# Shaping a nanobody against ribosomal protein bS16

The target is bS16, a protein of the small subunit of the bacterial ribosome. The site lies mostly in its C-terminal half, across helices and neighbouring loops.

Target sequence: MSLKIRLARAGAKKRPFYHIVVADSRSPRDGKFIERIGTYNPMLPADHEDRIRLVTDRVTHWLSQGAQATDRVARFIGKAGLAPMPAFREQPVQSAPKKKAQERAAERAKAAEA

Starting nanobody: QLQLVESGGGLVQPGGSLRLSCEASGFASSNASMGWYRQAPGKQRELVAFINTGGGTHYADSVKGRFTISRDNAKNTVYLQMNSLRPEDTAIYYCAAFGRRSGFWSYYWGKGTPVTVSS

Modelled complex:
């Protein structure tokens, strides 16, 4: 049994909006969740204070109870100063085979947004 | 498997100093952001300080200038030097590591070390 902190899609088809929720990992993604602890509105500018809203005491509480965050939620928590920014996955020295260059570029773009 | 063990807590007079230690096992402390949280009776656990993998540090406003976080990678240990202690610093202090496992990020917590600053 484990608790996850994840995004839950809300809003209209052309106007994405997300709740940030704590849910039991056994629950379906479109099932019930335990608590909404924030929101993410991607339609707002990156520096808008309401783009990401977190209920700080509830975030810290659920993390102390062992809740596990998805990559994006962890980044939001770190940007809010409630925890360190997620450390980038450290890969030891490793050959870069042929086809991974494009996948690596996509990962770099995502990491740069963090 | 992952384990954090705090030590160094105790009873101290106001104005005194303590150094908390947190020894990590099951992972290299240099590979995780690590920090200290504290929880006073009846209050929510709050961030005190953390040190990221690159060595950058952050402090809560209430402890800036009095507390210093550091890391000794050779000993796999993170320290919190607490100077100029005040009664409001009384709490259980928890070491925490923030890491990714199986696709998810979580804090790993120690069991805590109590600090009492008697007025």
């Amino acid at each position: 049994m484990s608790l996850k902190i994840r995004l839950a899609r809300a809003g209209a088809k052309k106007r994405p909006f997300y709740h940030i929720v704590v849910a039991d990992s056994r629950s379906p993604r479109d099932g019930k969740f335990i608590e909404r602890i924030g929101t993410y509105n991607p339609m707002l500018p990156a520096d808008h204070e309401d783009r990401i809203r977190l209920v700080t005491d509830r975030v810290t509480h659920w993390l102390s109870q062992g809740a596990q965050a998805t990559d994006r939620v962890a980044r939001f928590i770190g940007k809010a100063g409630l925890a360190p920014m997620p450390a980038f996955r450290e890969q030891p020295v490793q050959s870069a085979p042929k086809k991974k260059a494009q996948e690596r570029a996509a990962e770099r773009a995502k990491a740069a947004e963090a | 498997q992952l384990q954090l063990v705090e030590s160094g807590g105790g009873l101290v007079q106001p104005g005194g100093s303590l150094r908390l230690s947190c020894e990590a096992s099951g992972f290299a402390s240099s590979n995780a952001s690590m920090g200290w949280y504290r929880q006073a009776p009846g209050k929510q656990r709050e961030l005190v300080a953390f040190i990221n993998t690159g060595g950058g540090t952050h402090y809560a406003d209430s402890v800036k200038g009095r507390f210093t976080i550091s890391r000794d990678n050779a000993k796999n240990t993170v320290y919190l030097q607490m100077n100029s202690l005040r009664p409001e610093d009384t709490a259980i202090y928890y070491c925490a590591a923030f890491g990714r496992r199986s696709g998810f990020w979580s804090y790993y917590w120690g069991k805590g070390t109590p600090v009492t600053v008697s007025s």

All structures here are computed, and every verdict on binding comes from a prediction, not a measurement. Numbering runs sequentially along each chain rather than following an antibody scheme, and residues belong to the nanobody unless marked as the target's. Each round mutates the current lead, the best design so far.

## CDR3 and the target's Leu63 to Thr70 stretch

Problem 1. How does Y107N, in CDR3, compare with the starting design?

Solution. It ranks worse and is dropped. Tyr107 rests against target Leu63, Ala83 and Pro84, whereas asparagine hydrogen-bonds to the backbone of target Ala67 in a shifted pose. That polar link probably cannot repay the lost hydrophobic packing.

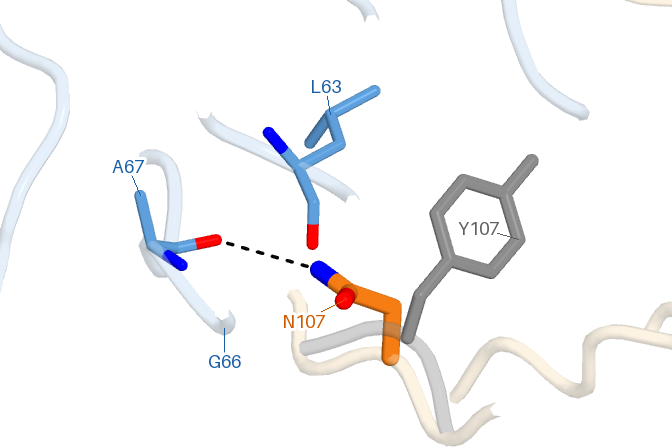
Y107N, with the old side chain in gray, the new one in orange, and target Leu63, Gly66 and Ala67 in blue. Only one of the repeated predictions is pictured each time, with dashes for its possible hydrogen bonds; some don't hold up in repeat predictions, and the text doesn't count them.

Problem 2. What does F104I do in the same loop?

Solution. It is predicted to weaken binding, so Phe104 stays. The ring lies against target Lys4, Gln68, Ala69 and Thr70, and isoleucine keeps all but Ala69 as the nanobody moves. A side chain that branches close to the backbone may fit awkwardly here.

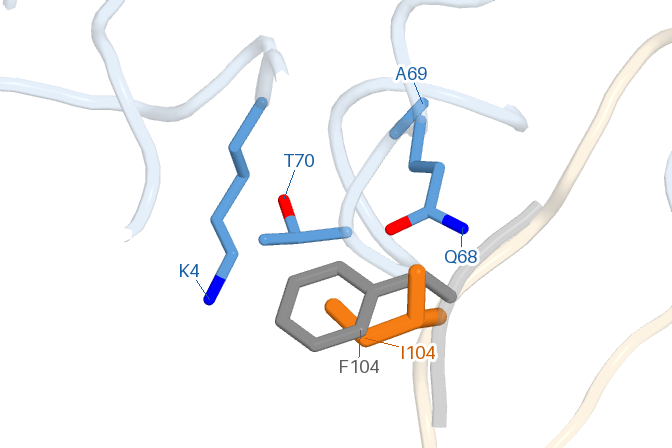
F104I beside target Lys4, Gln68, Ala69 and Thr70.

Problem 3. How does Y107I fare?

Solution. It ranks better and becomes the current lead. Of tyrosine's partners, isoleucine retains only target Leu63. The pose adjusts, with Phe98 trading target Pro86 for Ala83 and Trp105 letting go of target Asp71. Set beside asparagine, this suggests that a compact hydrophobic group suits the position.

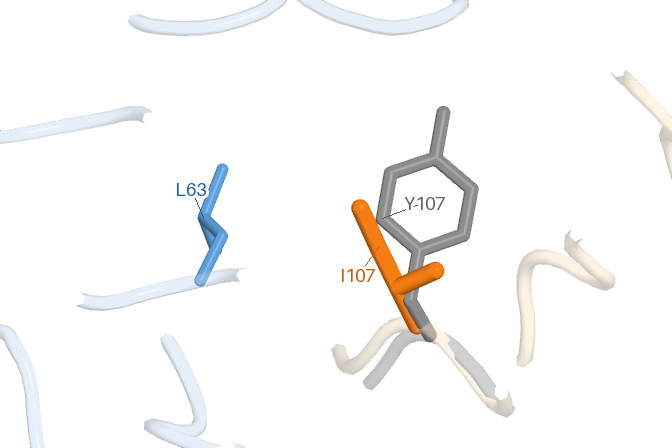
Y107I next to target Leu63.

## The loop edges and the target's Pro84 patch

Problem 4. What follows from S102R in CDR3?

Solution. The ranking hardly changes, and Ser102 is kept. Although the pose moves, neither residue makes lasting contact with the target, so the added charge has no evident partner.

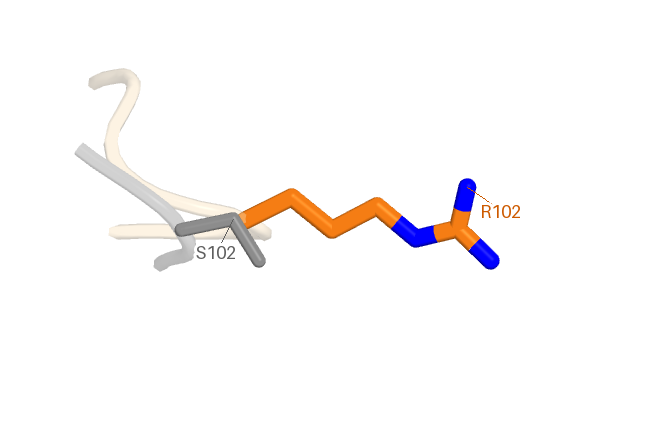
S102R, with no target residue near enough to draw.

Problem 5. What is the effect of F27M in CDR1?

Solution. It comes out about level and is not adopted. Methionine reaches target Pro92 and Val93, where phenylalanine has no stable contact. Meanwhile, Gln44 switches from target Asp57 to His61, and Trp109 loses its packing against target Leu63. Gains and losses may cancel.

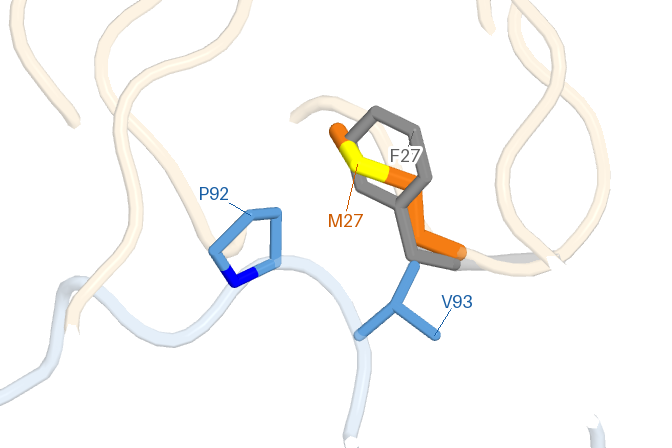
F27M near target Pro92 and Val93.

Problem 6. How does A28S/G99Y, spanning CDR1 and CDR3, compare?

Solution. Predicted binding is much the same, and neither mutation is kept. Neither position engages the target consistently, before or after. In the altered pose, Trp105 regains target Asp71 and reaches Ala87, without apparent benefit.

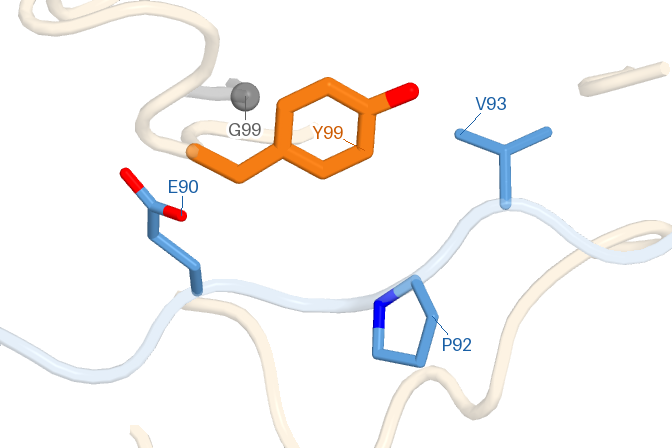
G99Y with target Glu90, Pro92 and Val93.

Problem 7. What happens with F50M in CDR2?

Solution. It is predicted to impair binding and is discarded. Phe50 sits against target Pro84, while methionine touches both that proline and target Ala83. Aromatic faces stack well on proline rings, which may be why a flexible chain does worse despite its wider reach.

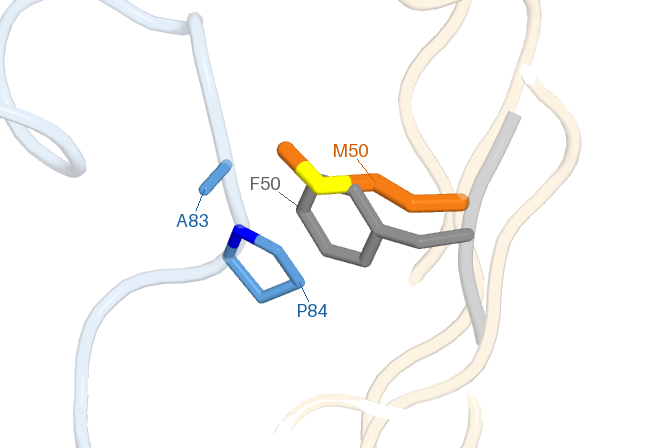
F50M beside target Ala83 and Pro84.

Problem 8. Where does N31R, in CDR1, rank?

Solution. It roughly ties with the current lead, which stands. Asn31 has no regular partner, and arginine only grazes target Gln91, probably too lightly to matter.

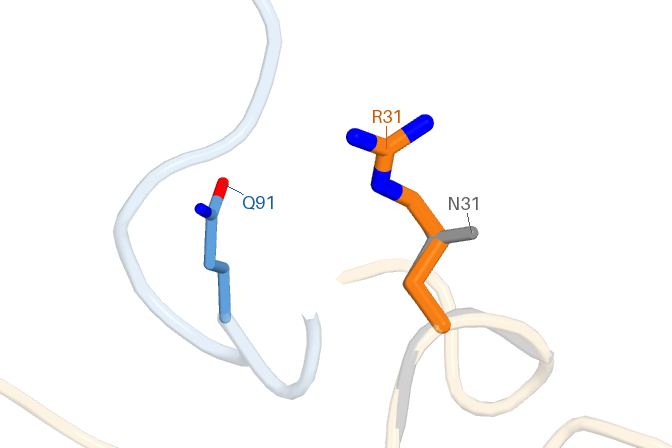
N31R near target Gln91.

## The hydrophobic contacts of CDR3 and CDR2

Problem 9. How does F104L fare?

Solution. The design is predicted to bind more tightly and becomes the current lead, carrying Y107I/F104L. Leucine keeps target Lys4, Gln68 and Thr70 but gives up Ala69, and in the new pose Ser106 hydrogen-bonds to target Gln68. Isoleucine has the same partners in round 2, so shape may make the difference, although that design also carries Tyr107.

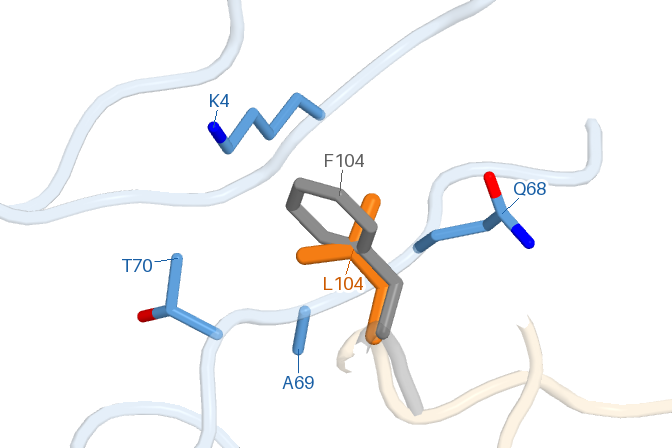
F104L among target Lys4, Gln68, Ala69 and Thr70.

Problem 10. What does F50M do with Leu104 in place?

Solution. It comes out behind in the prediction again, so Phe50 remains. Methionine adds target Gly81 to the ring's partners, Ala83 and Pro84, but the pose changes and Trp109 stops packing against target Leu63. The same outcome in two backgrounds supports a preference for the ring.

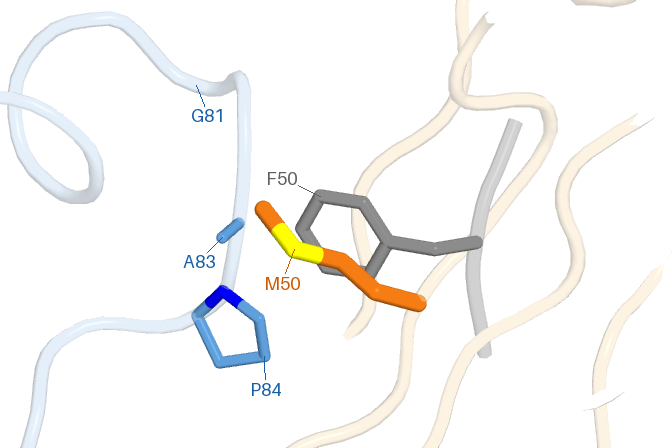
F50M with target Gly81, Ala83 and Pro84.

Problem 11. What comes of G99V in CDR3?

Solution. It makes little difference to the ranking and is left out. Valine brushes target Gln91, where glycine has no firm contact. As the nanobody resettles, Asn31 gains a backbone hydrogen bond with that glutamine and Gln44 leaves target Asp57, perhaps an even trade.

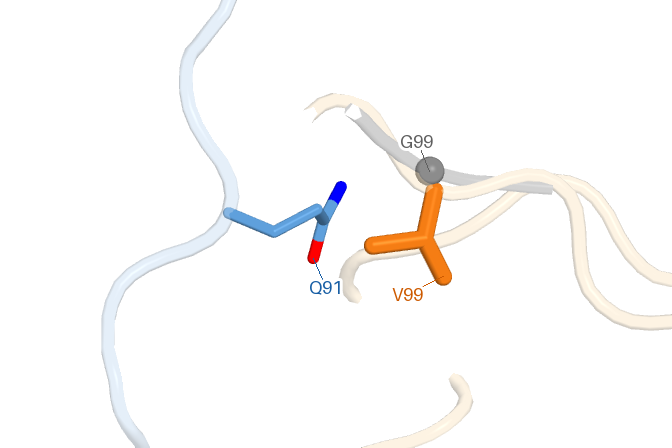
G99V near target Gln91.

Problem 12. How does I107L compare?

Solution. It ranks worse, and Ile107 is retained. Both isomers touch target Leu63, but with leucine the pose loses the hydrogen bond from Ser106 to target Gln68 and the packing of Trp109 against target Leu63. Hydrophobicity alone seems insufficient, and branching may govern how the neighbours sit.

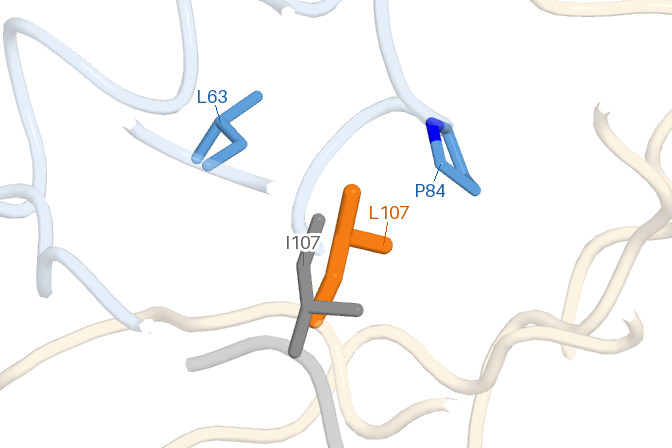
I107L beside target Leu63 and Pro84.

Problem 13. What is the outcome of L104V/I107L?

Solution. The pair falls far behind in the prediction and is rejected. Valine exchanges target Thr70 for Ala69, while position 107 stays on target Leu63. Phe98 gains packing, but Gln44 leaves target Asp57, and the hydrogen bonds from Ser106 to target Gln68 and from Trp109 to the target Leu63 backbone disappear. Since I107L alone costs less, the short valine probably adds to the damage.

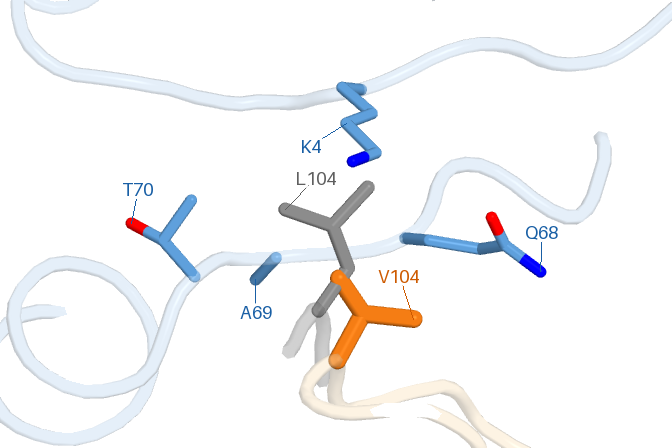
L104V with target Lys4, Gln68, Ala69 and Thr70.

## The target's Gln68 and C-terminal loop

Problem 14. What does R101E/S106R do in CDR3?

Solution. It is predicted to strengthen binding, and both mutations join the current lead. Arg106 lies against target Gln68, replacing serine's hydrogen bond. Glu101 skims that glutamine, as Arg101 does, and also target Ser95. With the change in pose, Arg100 hydrogen-bonds to the backbone of target Ala87. The long Arg106 side chain may supply useful packing, but neither mutation can be credited alone.

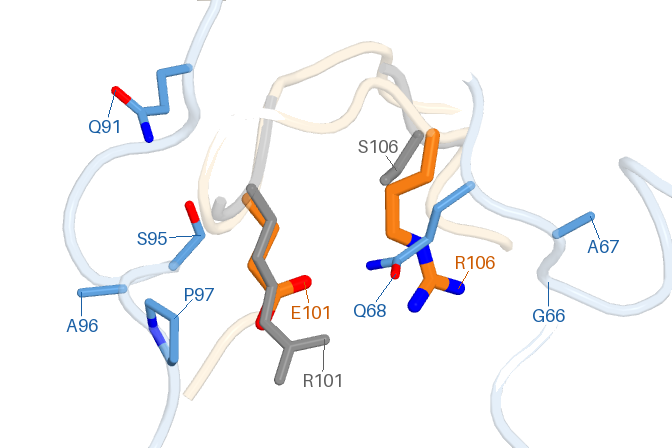
R101E/S106R with target residues including Gln68, Gln91 and Ser95.

Problem 15. How does G54D, in CDR2, fare?

Solution. The prediction is essentially unchanged, so Gly54 stays. Neither residue settles against the target. Arg100 loses its bond to target Ala87, which suggests that this bond is not decisive.

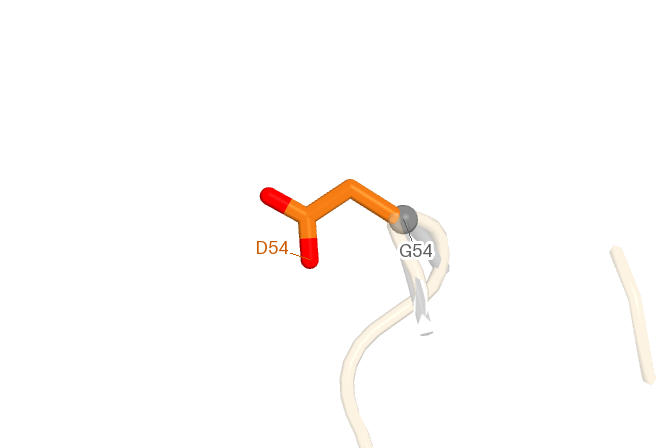
G54D, with no target residue close enough to show.

Problem 16. What about the neighbouring T53S?

Solution. It ranks about equally and is not carried forward. Unlike threonine, serine nestles against target Glu90 and forms hydrogen bonds with it, while the link from Arg100 to target Ala87 lapses. The new bonds may do little more than replace bonds to water.

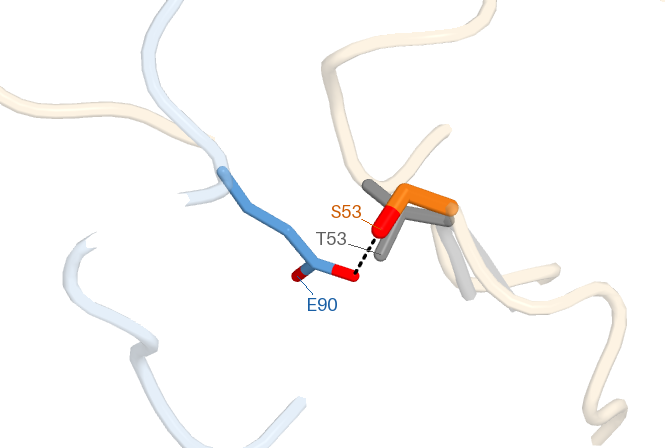
T53S beside target Glu90.

Problem 17. Where does G99L/E101I, in CDR3, rank?

Solution. It ranks worse, leaving the current lead in place. Light contacts vanish at both positions: Gly99 with target Glu90 and Gln91, and Glu101 with target Gln68 and Ser95. Trp105 moves from target Leu63 and Ile77 to Asp71 and Pro86, and Arg100 releases target Ala87. Disturbing the tryptophan's hydrophobic seat is a plausible cause, though either mutation could be responsible.

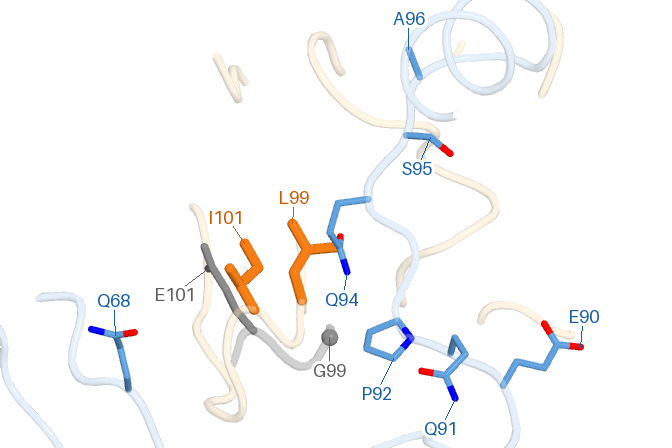
G99L/E101I with target residues including Gln68, Glu90, Gln91 and Ser95.

Problem 18. What follows from G26S/G99E, in CDR1 and CDR3?

Solution. This design is predicted to bind more weakly and is set aside. Gly26 lightly touches target Val93, and Gly99 target Glu90 and Gln91, but their replacements hold no contact. Trp105 and Arg100 change partners as in round 17. Both rounds alter position 99, making it a suspect, yet earlier leads tolerate tyrosine and valine there, so glycine is not a general requirement.

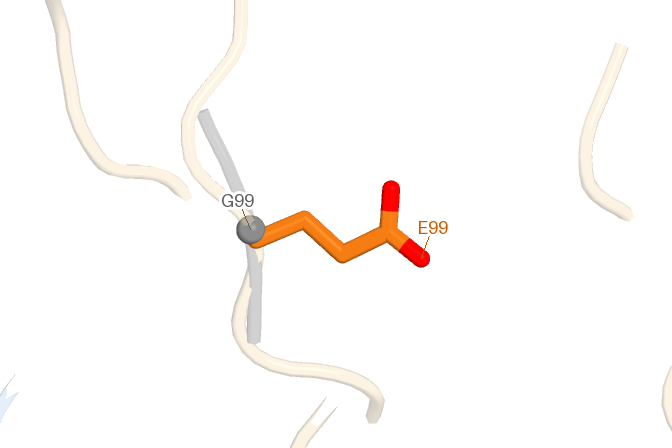
G99E, with no target residue within drawing range.

Problem 19. How does F27R/S102Y, in CDR1 and CDR3, compare?

Solution. It comes out roughly even, and the current lead is kept. Arginine gives up the contact of Phe27 with target Val93, and position 102 still lacks a partner. Arg100 swaps its bond to target Ala87 for packing against Phe88. These peripheral contacts appear to count for little.

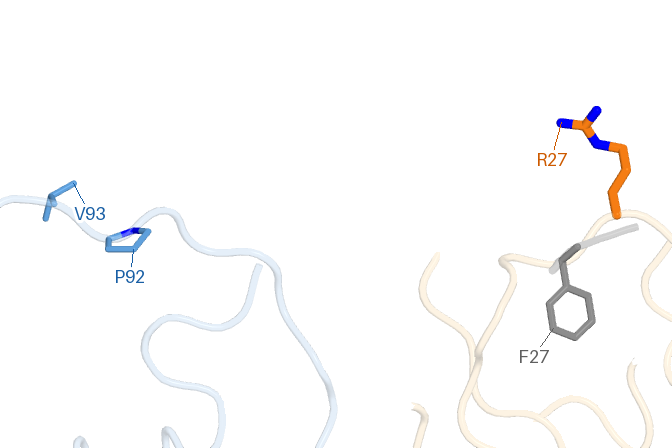
F27R near target Pro92 and Val93.

## The interface as a whole

The best design is that of round 14, carrying R101E/F104L/S106R/Y107I. It ranks far better than the start, and its interface is predicted with confidence.

Final nanobody: QLQLVESGGGLVQPGGSLRLSCEASGFASSNASMGWYRQAPGKQRELVAFINTGGGTHYADSVKGRFTISRDNAKNTVYLQMNSLRPEDTAIYYCAAFGRESGLWRIYWGKGTPVTVSS

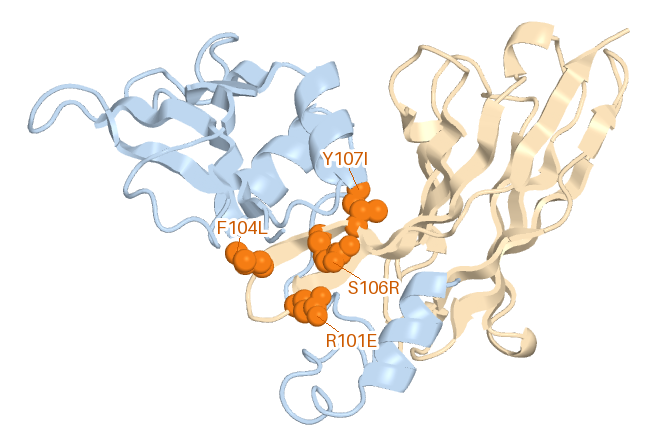
The final complex, with the target in pale blue, the nanobody in pale orange and the side chains that differ from the start as orange spheres.

The predictions favor a binder that covers target Leu63, Ala83 and Pro84 with closely fitting hydrophobic side chains. Phe50 and Phe98 present aromatic rings to target Ala83 and Pro84. Trp105 lies against target Leu63, Ala74, Ile77 and Ala83, with Ile107 and Trp109 also meeting that leucine. Around this core, Tyr37, Trp105 and Trp109 hydrogen-bond to the target backbone, and Arg100 forms a salt bridge with target Asp71. Of these positions, only 50 and 107 are varied, so the others' importance is inferred from the modelled structure.

The favored choices are phenylalanine at 50, leucine at 104 and isoleucine at 107, with Glu101 and Arg106 together near target Gln68. The predictions argue against methionine at 50, isoleucine and probably valine at 104, asparagine or leucine at 107, and paired changes that draw Trp105 off target Leu63 and Ile77. Extra contacts along target Glu90 to Val93 bring no clear predicted gain, so side-chain shape in the core deserves attention first.